Researcher: The target is a STAS domain-containing protein from Micromonospora: MSGLSITSVIRSTGVVVLVLRGSVGHADLAGFRDVLSDTLRARRPGRLEVDFAGVLDVDPAAAGPLAAAICAASSAATLVTVAHAPTVVGRELRLHGGGGLLV

The starting minibinder is: PARIRARSTRERRGGDVIYTYTVFIDASSSRIRRLARRALRRFHRLYARRQRRLGIDEVEITYELPPAGRGRRRARLRARARRRA

Co-folded model of the target and the binder:
């Protein structure tokens, strides 16, 4: 059973946390990008955190595209951070120039 | 054909009021992503208005992604907001 759940925790302060739970497979990437894109557009947060604390595993084939999507969310208007990154995701973030997003 | 079912609840829990809106989608793999995205966008619009009007500090929007595969799939989306009464 696929098990990715994404919760957008949206605070009135302009902070959004995307809480990921379960497993991230390649097939989940489109849904992740949809949540990320729609949340950013609707909320225009000053700060976005992607929290992997509840993620049990990440398919290595998904890690690169996942990191790329997270890096693309970073802008002058939105400070992006990544918390509790699995090793493979942290490595891919660094390869995409997003090592500074890691907390 | 797609099946979409929605539920909304308003509950008092101690000094809080909890608003919950849940959408269940049963559709083909080719349609389910689009339908889920439409529901997600609706949640953002609905709760932006409620957040301002009711003074809600935090909204949680949860998307439980459908499993990979062909044929019919199920997705669940839920918005939950808490307000002190």
């Amino acid at each position: 059973m696929s098990g990715l759940s994404i919760t957008s925790v949206i605070r009135s302060t302009g902070v959004v946390v995307l809480v990921l739970r379960g497993s991230v497979g390649h097939a989940d990437l489109a849904g992740f990008r949809d949540v990320l894109s729609d949340t950013l557009r609707a909320r225009r947060p000053g700060r976005l955190e992607v929290d992997f604390a509840g993620v049990l595993d990440v398919d290595p084939a998904a890690a690169g595209p996942l990191a790329a999507a997270i890096c693309a969310a970073s802008s002058a208007a939105t400070l992006v951070t990544v918390a509790h990154a699995p090793t493979v995701v942290g490595r891919e973030l660094r390869l995409h120039g997003g090592g500074g997003l890691l907390v | 054909p797609a099946r979409i079912r929605a539920r909304s609840t308003r509950e008092r829990r101690g000094g809080d009021v909890i608003y919950t809106y849940t959408v269940f989608i049963d559709a083909s793999s080719s349609r389910i992503r689009r339908l889920a995205r439409r529901a997600l966008r609706r949640f953002h619009r609905l709760y932006a208005r409620r957040q301002r009007r009711l003074g809600i500090d935090e909204v949680e929007i949860t998307y439980e992604l459908p499993p990979a595969g062909r044929g019919r799939r199920r997705a669940r989306l839920r918005a939950r907001a808490r307000r002190r009464a």

Modeller: Every structure and outcome here comes from computational prediction, not from measurement.

Researcher: Binder H44 lies against target T39 and A42 and hydrogen-bonds to R43, while binder P67 touches target S2. Does H44E/P67A improve, impair or maintain binding?

Modeller: It likely impairs it severely, leaving no reliable pose. Glutamate may be a poor substitute for the ring so near target D38, though either mutation could be responsible.

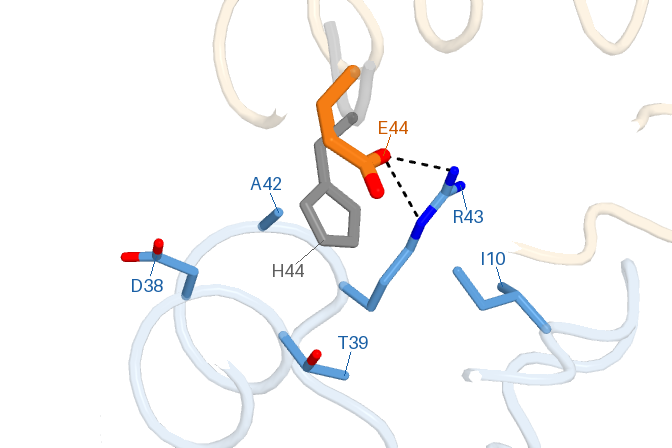
H44E near target T39, A42 and R43, with old side chains gray, new ones orange and target residues blue throughout. Each close-up shows one of several predicted models, with close polar atoms joined by dashes; the discussion ignores those that don't recur across predictions.

Researcher: Binder A48 grazes target R43, and D57 pairs its backbone with target S12. Is A48G/D57P a stronger or weaker binder?

Modeller: A stronger one, by prediction, and it becomes the current lead. Both contacts persist, while P67 loses its packing on target S2. Proline might stiffen the loop entering the binder's third strand, but the contacts don't explain the gain.

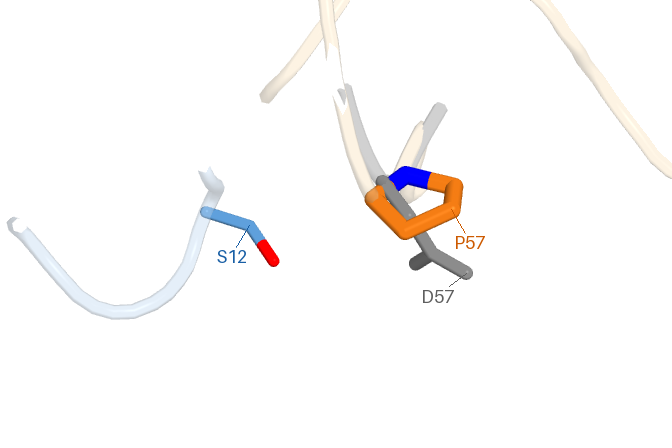
D57P beside target S12.

Researcher: Binder R41 forms a salt bridge with target D38, G48 grazes R43, V59 pairs with I10, and E64 touches S5. Is R41Y/G48A/V59S/E64Q predicted to bind more strongly?

Modeller: No, it appears far weaker, with no dependable placement. Tyrosine removes a positive charge facing D38, and serine favors strands less than valine; both could contribute.

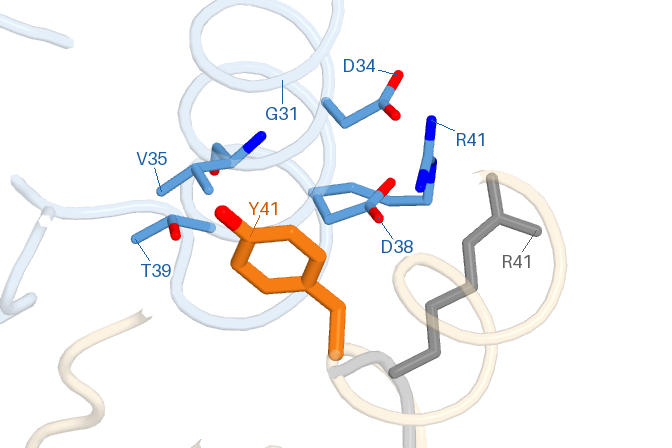
R41Y near target D34 and D38, overlaid on the lead's pose.

Researcher: Binder R37 bridges to target D34 and D38, and H44 now hydrogen-bonds to both T39 and R43. True or false: R37S/H44F weakens binding.

Modeller: True, predicted binding falls sharply and the pose is uncertain. Phenylalanine keeps a ring but cannot make histidine's hydrogen bonds, and serine cannot form salt bridges.

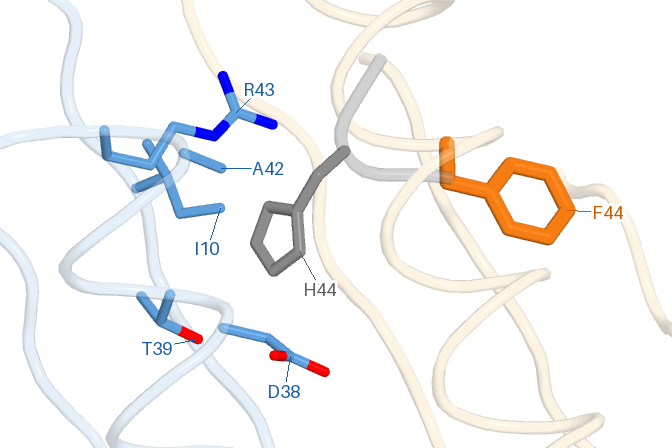
H44F near target T39, A42 and R43, overlaid on the lead's pose.

Researcher: Does R41E/E60D strengthen or weaken the complex? Binder R41 faces target D38, and E60 rests on T7.

Modeller: It is predicted to weaken it greatly, with no trustworthy pose. Glutamate would repel D38, and aspartate is a poor strand former.

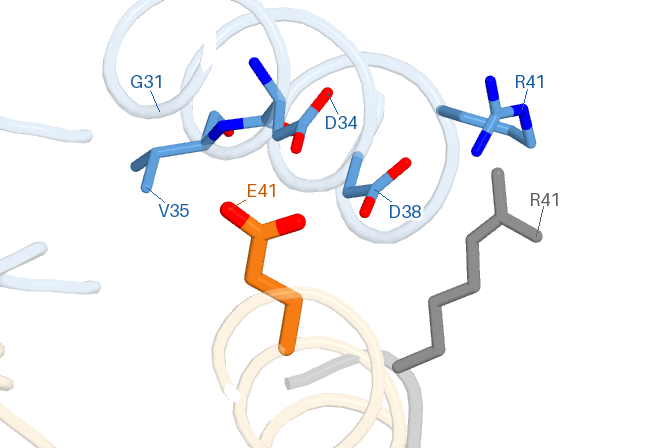
R41E near target D34 and D38, overlaid on the lead's pose.

Researcher: What should H44T/A68V do to binding? H44 holds target T39 and R43, and A68 brushes A27.

Modeller: Likely impair it badly; no convincing complex emerges. Threonine can hydrogen-bond but may be too short to replace histidine.

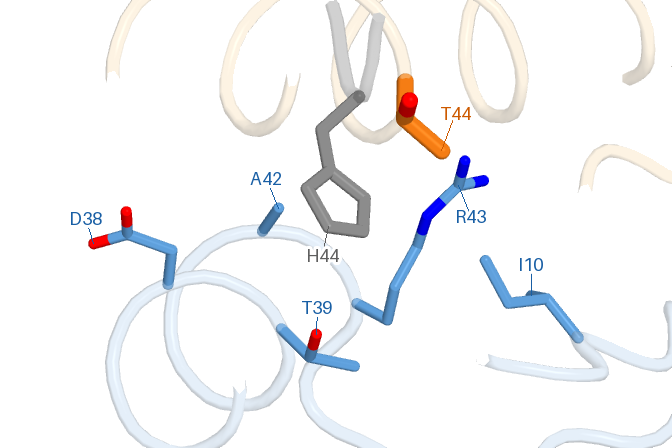
H44T near target T39, A42 and R43, overlaid on the lead's pose.

Researcher: Binder E60 rests on target T7, while S28, R38 and R70 have no lasting target contact. Is S28P/R38A/E60A/R70G stronger or weaker?

Modeller: Stronger in the prediction, so it is now the current lead. A60 only skims target T7, S8 and V9, and the others still make no stable contact. The interface offers no clear explanation, and no single mutation can be credited.

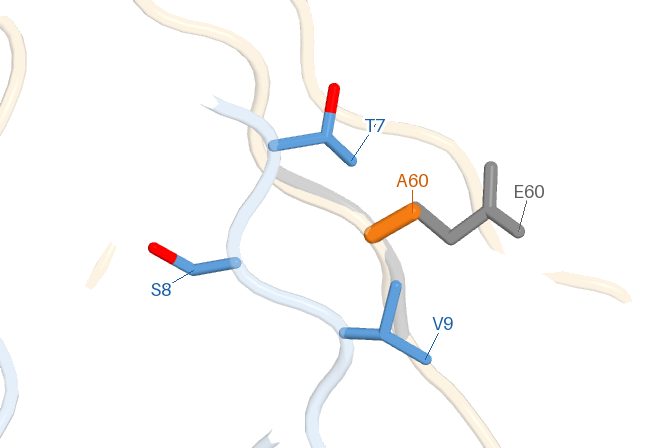
E60A beside target T7, S8 and V9.

Researcher: Binder R37 bridges to target D34 and D38, and P66 has no regular partner. Is R37S/P66R predicted to bind more strongly?

Modeller: No, it appears comparable, and the lead stands. S37 hydrogen-bonds to target D38, while R66 bonds to the backbone of S2 and L4 and lies against G3. So R37 is replaceable here, perhaps with help from R66, which points toward H44F in the earlier R37S/H44F loss.

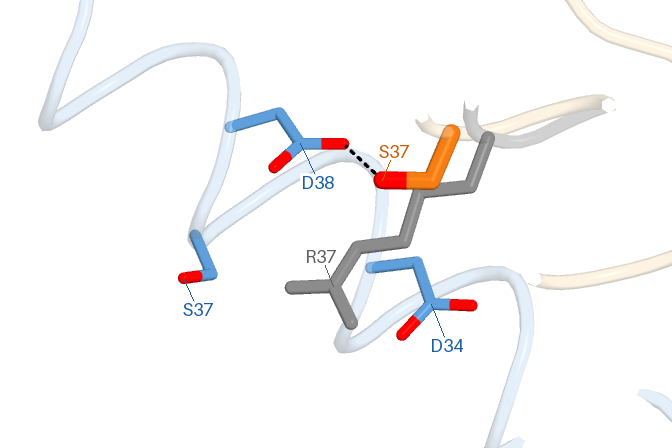
R37S beside target D34 and D38.

Researcher: Binder Q51 hydrogen-bonds to target R43 and the I10 backbone. Y47 grazes R43, A60 skims the target strand, and A68 has no steady partner. True or false: Y47R/Q51N/A60V/A68I weakens binding.

Modeller: True, it is modelled as far weaker, without a settled pose. Asparagine may fall short of glutamine's partners, and arginine could repel target R43.

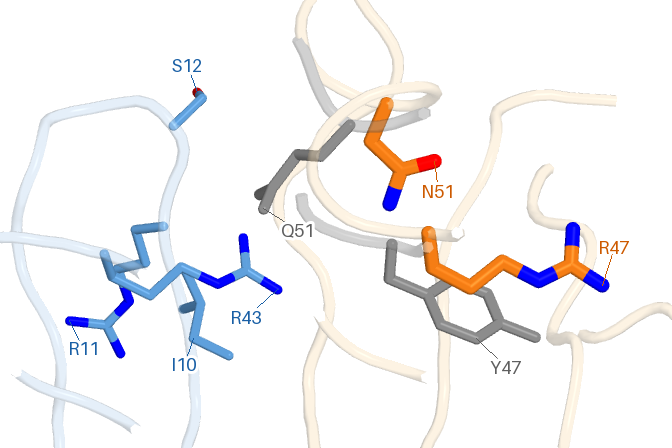
Q51N and Y47R near target I10 and R43, overlaid on the lead's pose.

Researcher: Does I32L/R37S/H44E/G70R strengthen or weaken the complex? Binder R37 and H44 hold the target helix; I32 and G70 make no lasting contact.

Modeller: The prediction weakens it greatly and gives no reliable pose. Since R37S was tolerated alongside P66R, H44E is the likelier cause.

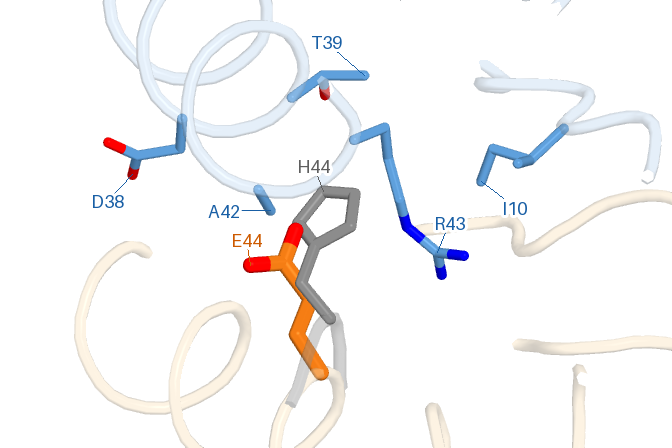
H44E near target T39, A42 and R43, overlaid on the lead's pose.

Researcher: Binder Y63 pairs with target I6 and covers G31 and V35. H44 bonds to T39 and R43, Y47 grazes R43, and P67 brushes S2, G3 and D28. What do you expect from H44E/Y47Q/Y63W/P67F?

Modeller: Severely impaired binding, with placement unresolved. Histidine is lost again, and tryptophan may crowd the target helix.

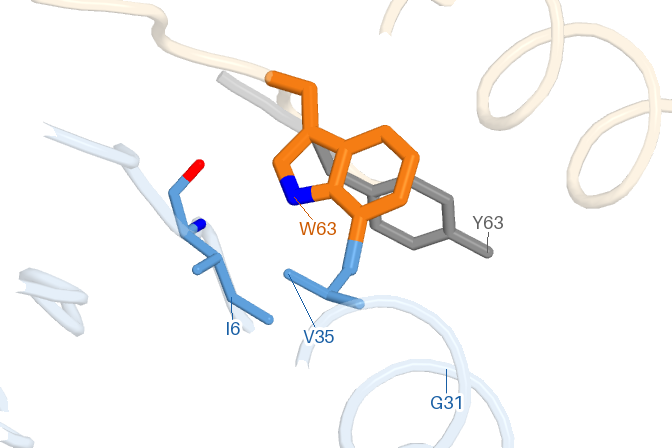
Y63W near target I6, G31 and V35.

Researcher: Binder L40 sits on target V35 and D38, Q51 bonds to I10 and R43, A60 skims T7 to V9, and L65 brushes L4 and D28. Is L40V/Q51M/A60K/L65F stronger or weaker?

Modeller: Much weaker, as modelled. F65 pairs with target L4 and reaches G31 and V35, K60 touches V9, and M51 meets I10 and S12. But Q51's hydrogen bonds vanish, V40 misses V35, and H44 leaves T39. The added packing apparently cannot offset a loosened binder helix.

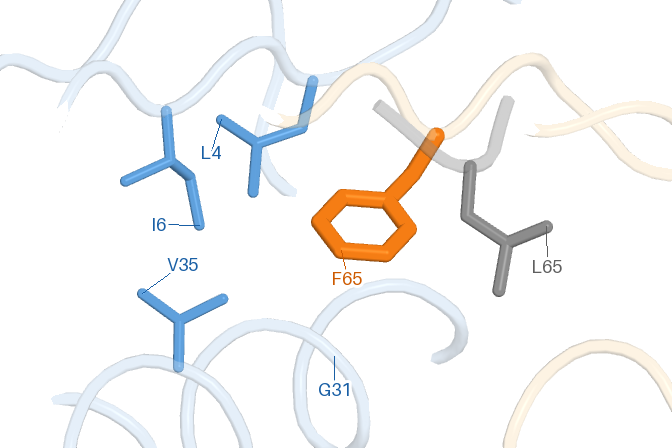
L65F among target L4, I6, G31 and V35.

Researcher: Binder R33 bridges to target D34 and E58 to R11, while H44 bonds to T39 and R43, and E64 to S5. Is R33F/H44I/E58Q/E64V predicted to bind more strongly?

Modeller: No, it appears far weaker and finds no dependable pose. Losing these salt bridges and hydrogen bonds together is a plausible cause.

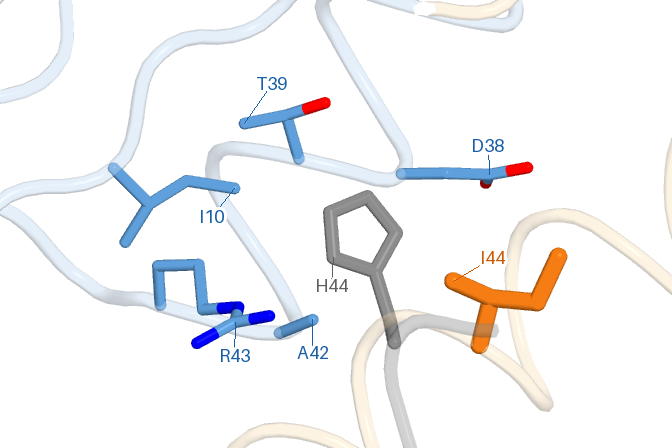
H44I near target T39, A42 and R43, overlaid on the lead's pose.

Researcher: Binder R33 meets target A30 and D34, E64 bonds to S5, L65 brushes L4 and D28, and G69 has no steady partner. True or false: R33M/E64R/L65V/G69P weakens binding.

Modeller: True, the computed loss is large and the pose uncertain. Methionine cannot pair with D34's charge, and the other mutations may disturb the strand's end and following loop.

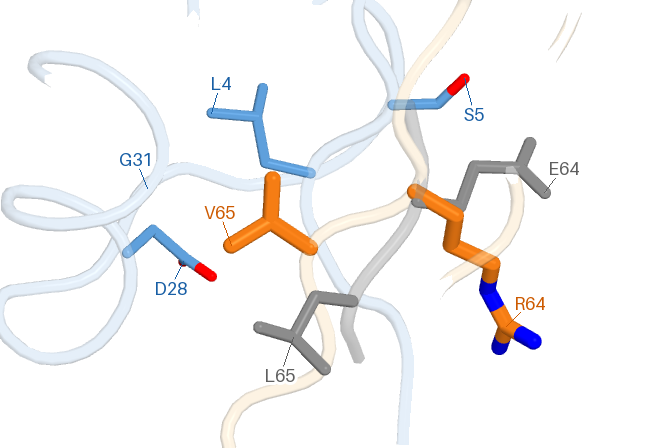
E64R and L65V near target L4, S5 and D28.

Researcher: Does R37V/P67I strengthen or weaken the complex? R37 bridges to target D34 and D38, and P67 brushes S2, G3 and D28.

Modeller: It is expected to weaken it greatly, with no credible pose. Valine, unlike serine, cannot hydrogen-bond to D38, though losing the proline may also matter.

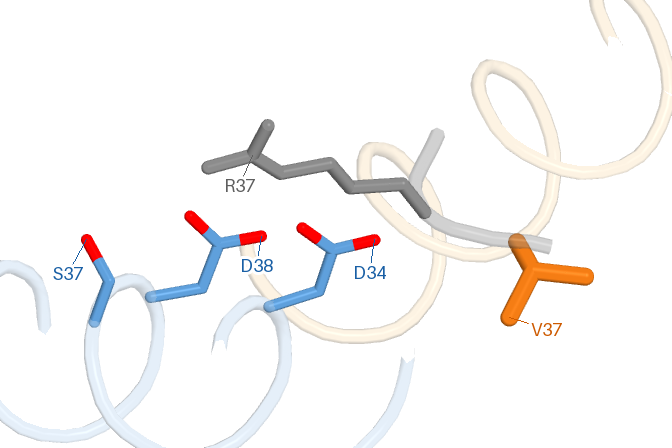
R37V near target D34 and D38, overlaid on the lead's pose.

Researcher: Binder E58 touches target V9 and bridges to R11. Y47 and P67 touch the target lightly, and A68 has no regular partner. How should Y47E/E58Y/P67Y/A68Y affect binding?

Modeller: It likely impairs it heavily. Y58 lies against target R11 without a salt bridge, E47 only grazes R43, and neither loop tyrosine finds a lasting partner. L65 gains contact with target L4, but binder R33, R37 and L40 lose some packing, suggesting a shifted helix.

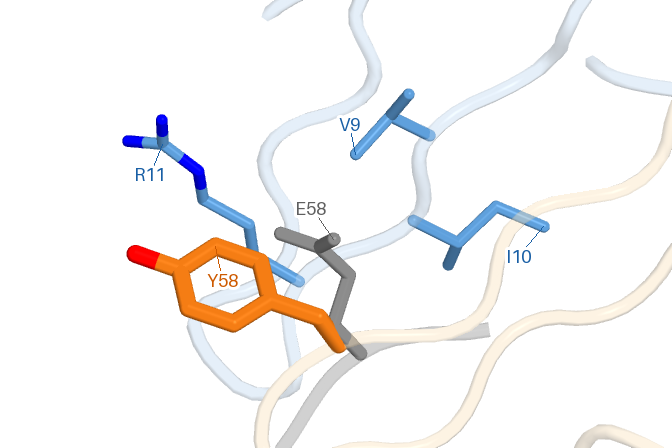
E58Y beside target V9 and R11.

Researcher: Binder Y63 covers target G31 and V35, Q51 bonds to I10 and R43, and Y47 and P67 make glancing contacts. Is Y47S/Q51W/Y63Q/P67V stronger or weaker?

Modeller: Far weaker, by prediction. S47 bonds to target R43 and V67 touches M1, but W51 has no stable contact and E64 leaves S5. Q63 keeps its backbone bond to I6 without the ring's packing, so strand pairing alone seems insufficient.

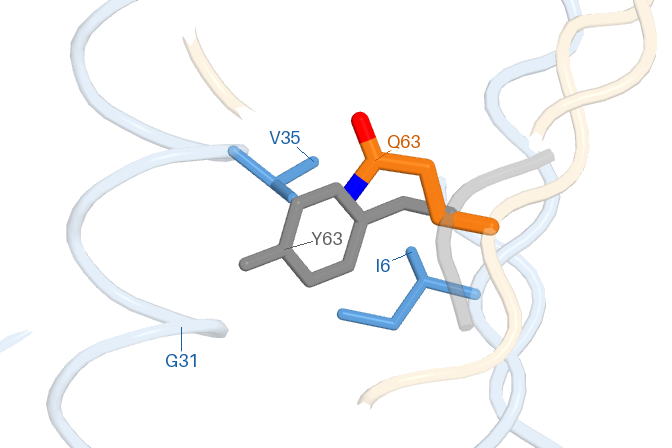
Y63Q beside target I6, G31 and V35.

Researcher: Neither binder L46 nor P66 contacts the target consistently. Is L46E/P66R predicted to bind more strongly?

Modeller: No, it appears comparable, so the lead stays. E46 finds no partner, while R66 touches target G3 and bonds to the L4 backbone. These peripheral contacts seem to add little.

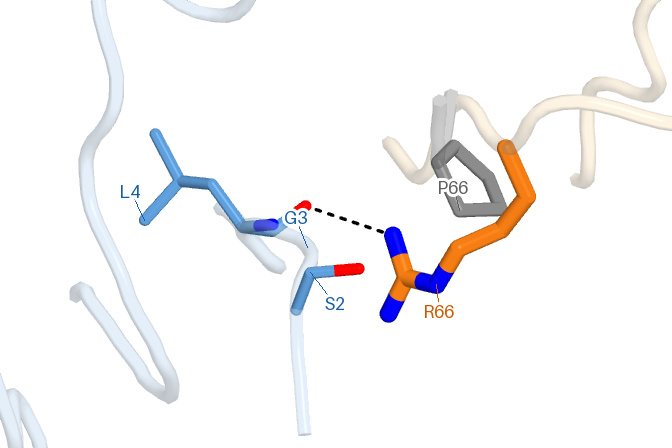
P66R beside target S2, G3 and L4.

Researcher: Which design is best overall, and what does this target want?

Modeller: The best carries S28P/R38A/A48G/D57P/E60A/R70G, with a confidently modelled interface and better predicted binding than the start: PARIRARSTRERRGGDVIYTYTVFIDAPSSRIRRLARAALRRFHRLYGRRQRRLGIPEVAITYELPPAGGGRRRARLRARARRRA

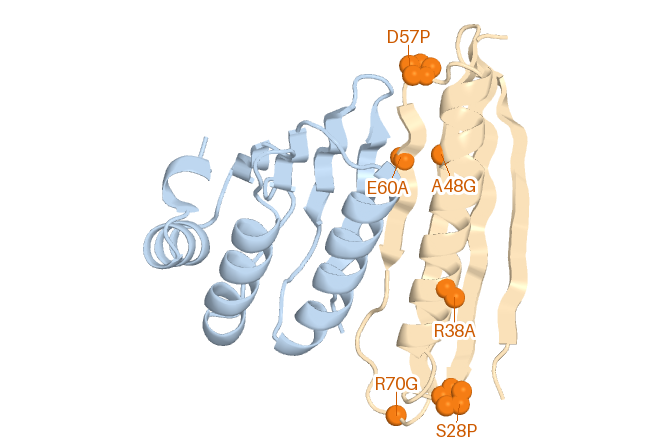
The final complex, with the target pale blue, the binder pale orange and side chains that differ from the start as orange spheres.

The predictions favor a binder strand paired with target I6 to S12, and a binder helix against the target's helix. On the strand, they favor valine and isoleucine at 59 and 61, glutamate at 58 facing target R11, and tyrosine at 63 over G31 and V35. On the binder helix, they favor arginines at 33 and 41 facing target D34 and D38, arginine or possibly serine at 37, leucine at 40, histidine at 44 for T39 and R43, and glutamine at 51 for I10 and R43.

They disfavor acids facing D38 and hydrophobic replacements for these polar contacts. Every variant replacing H44, Q51 or P67 fares much worse, though P67 barely reaches the target. Because mutations always come in groups, each single-position preference remains an inference.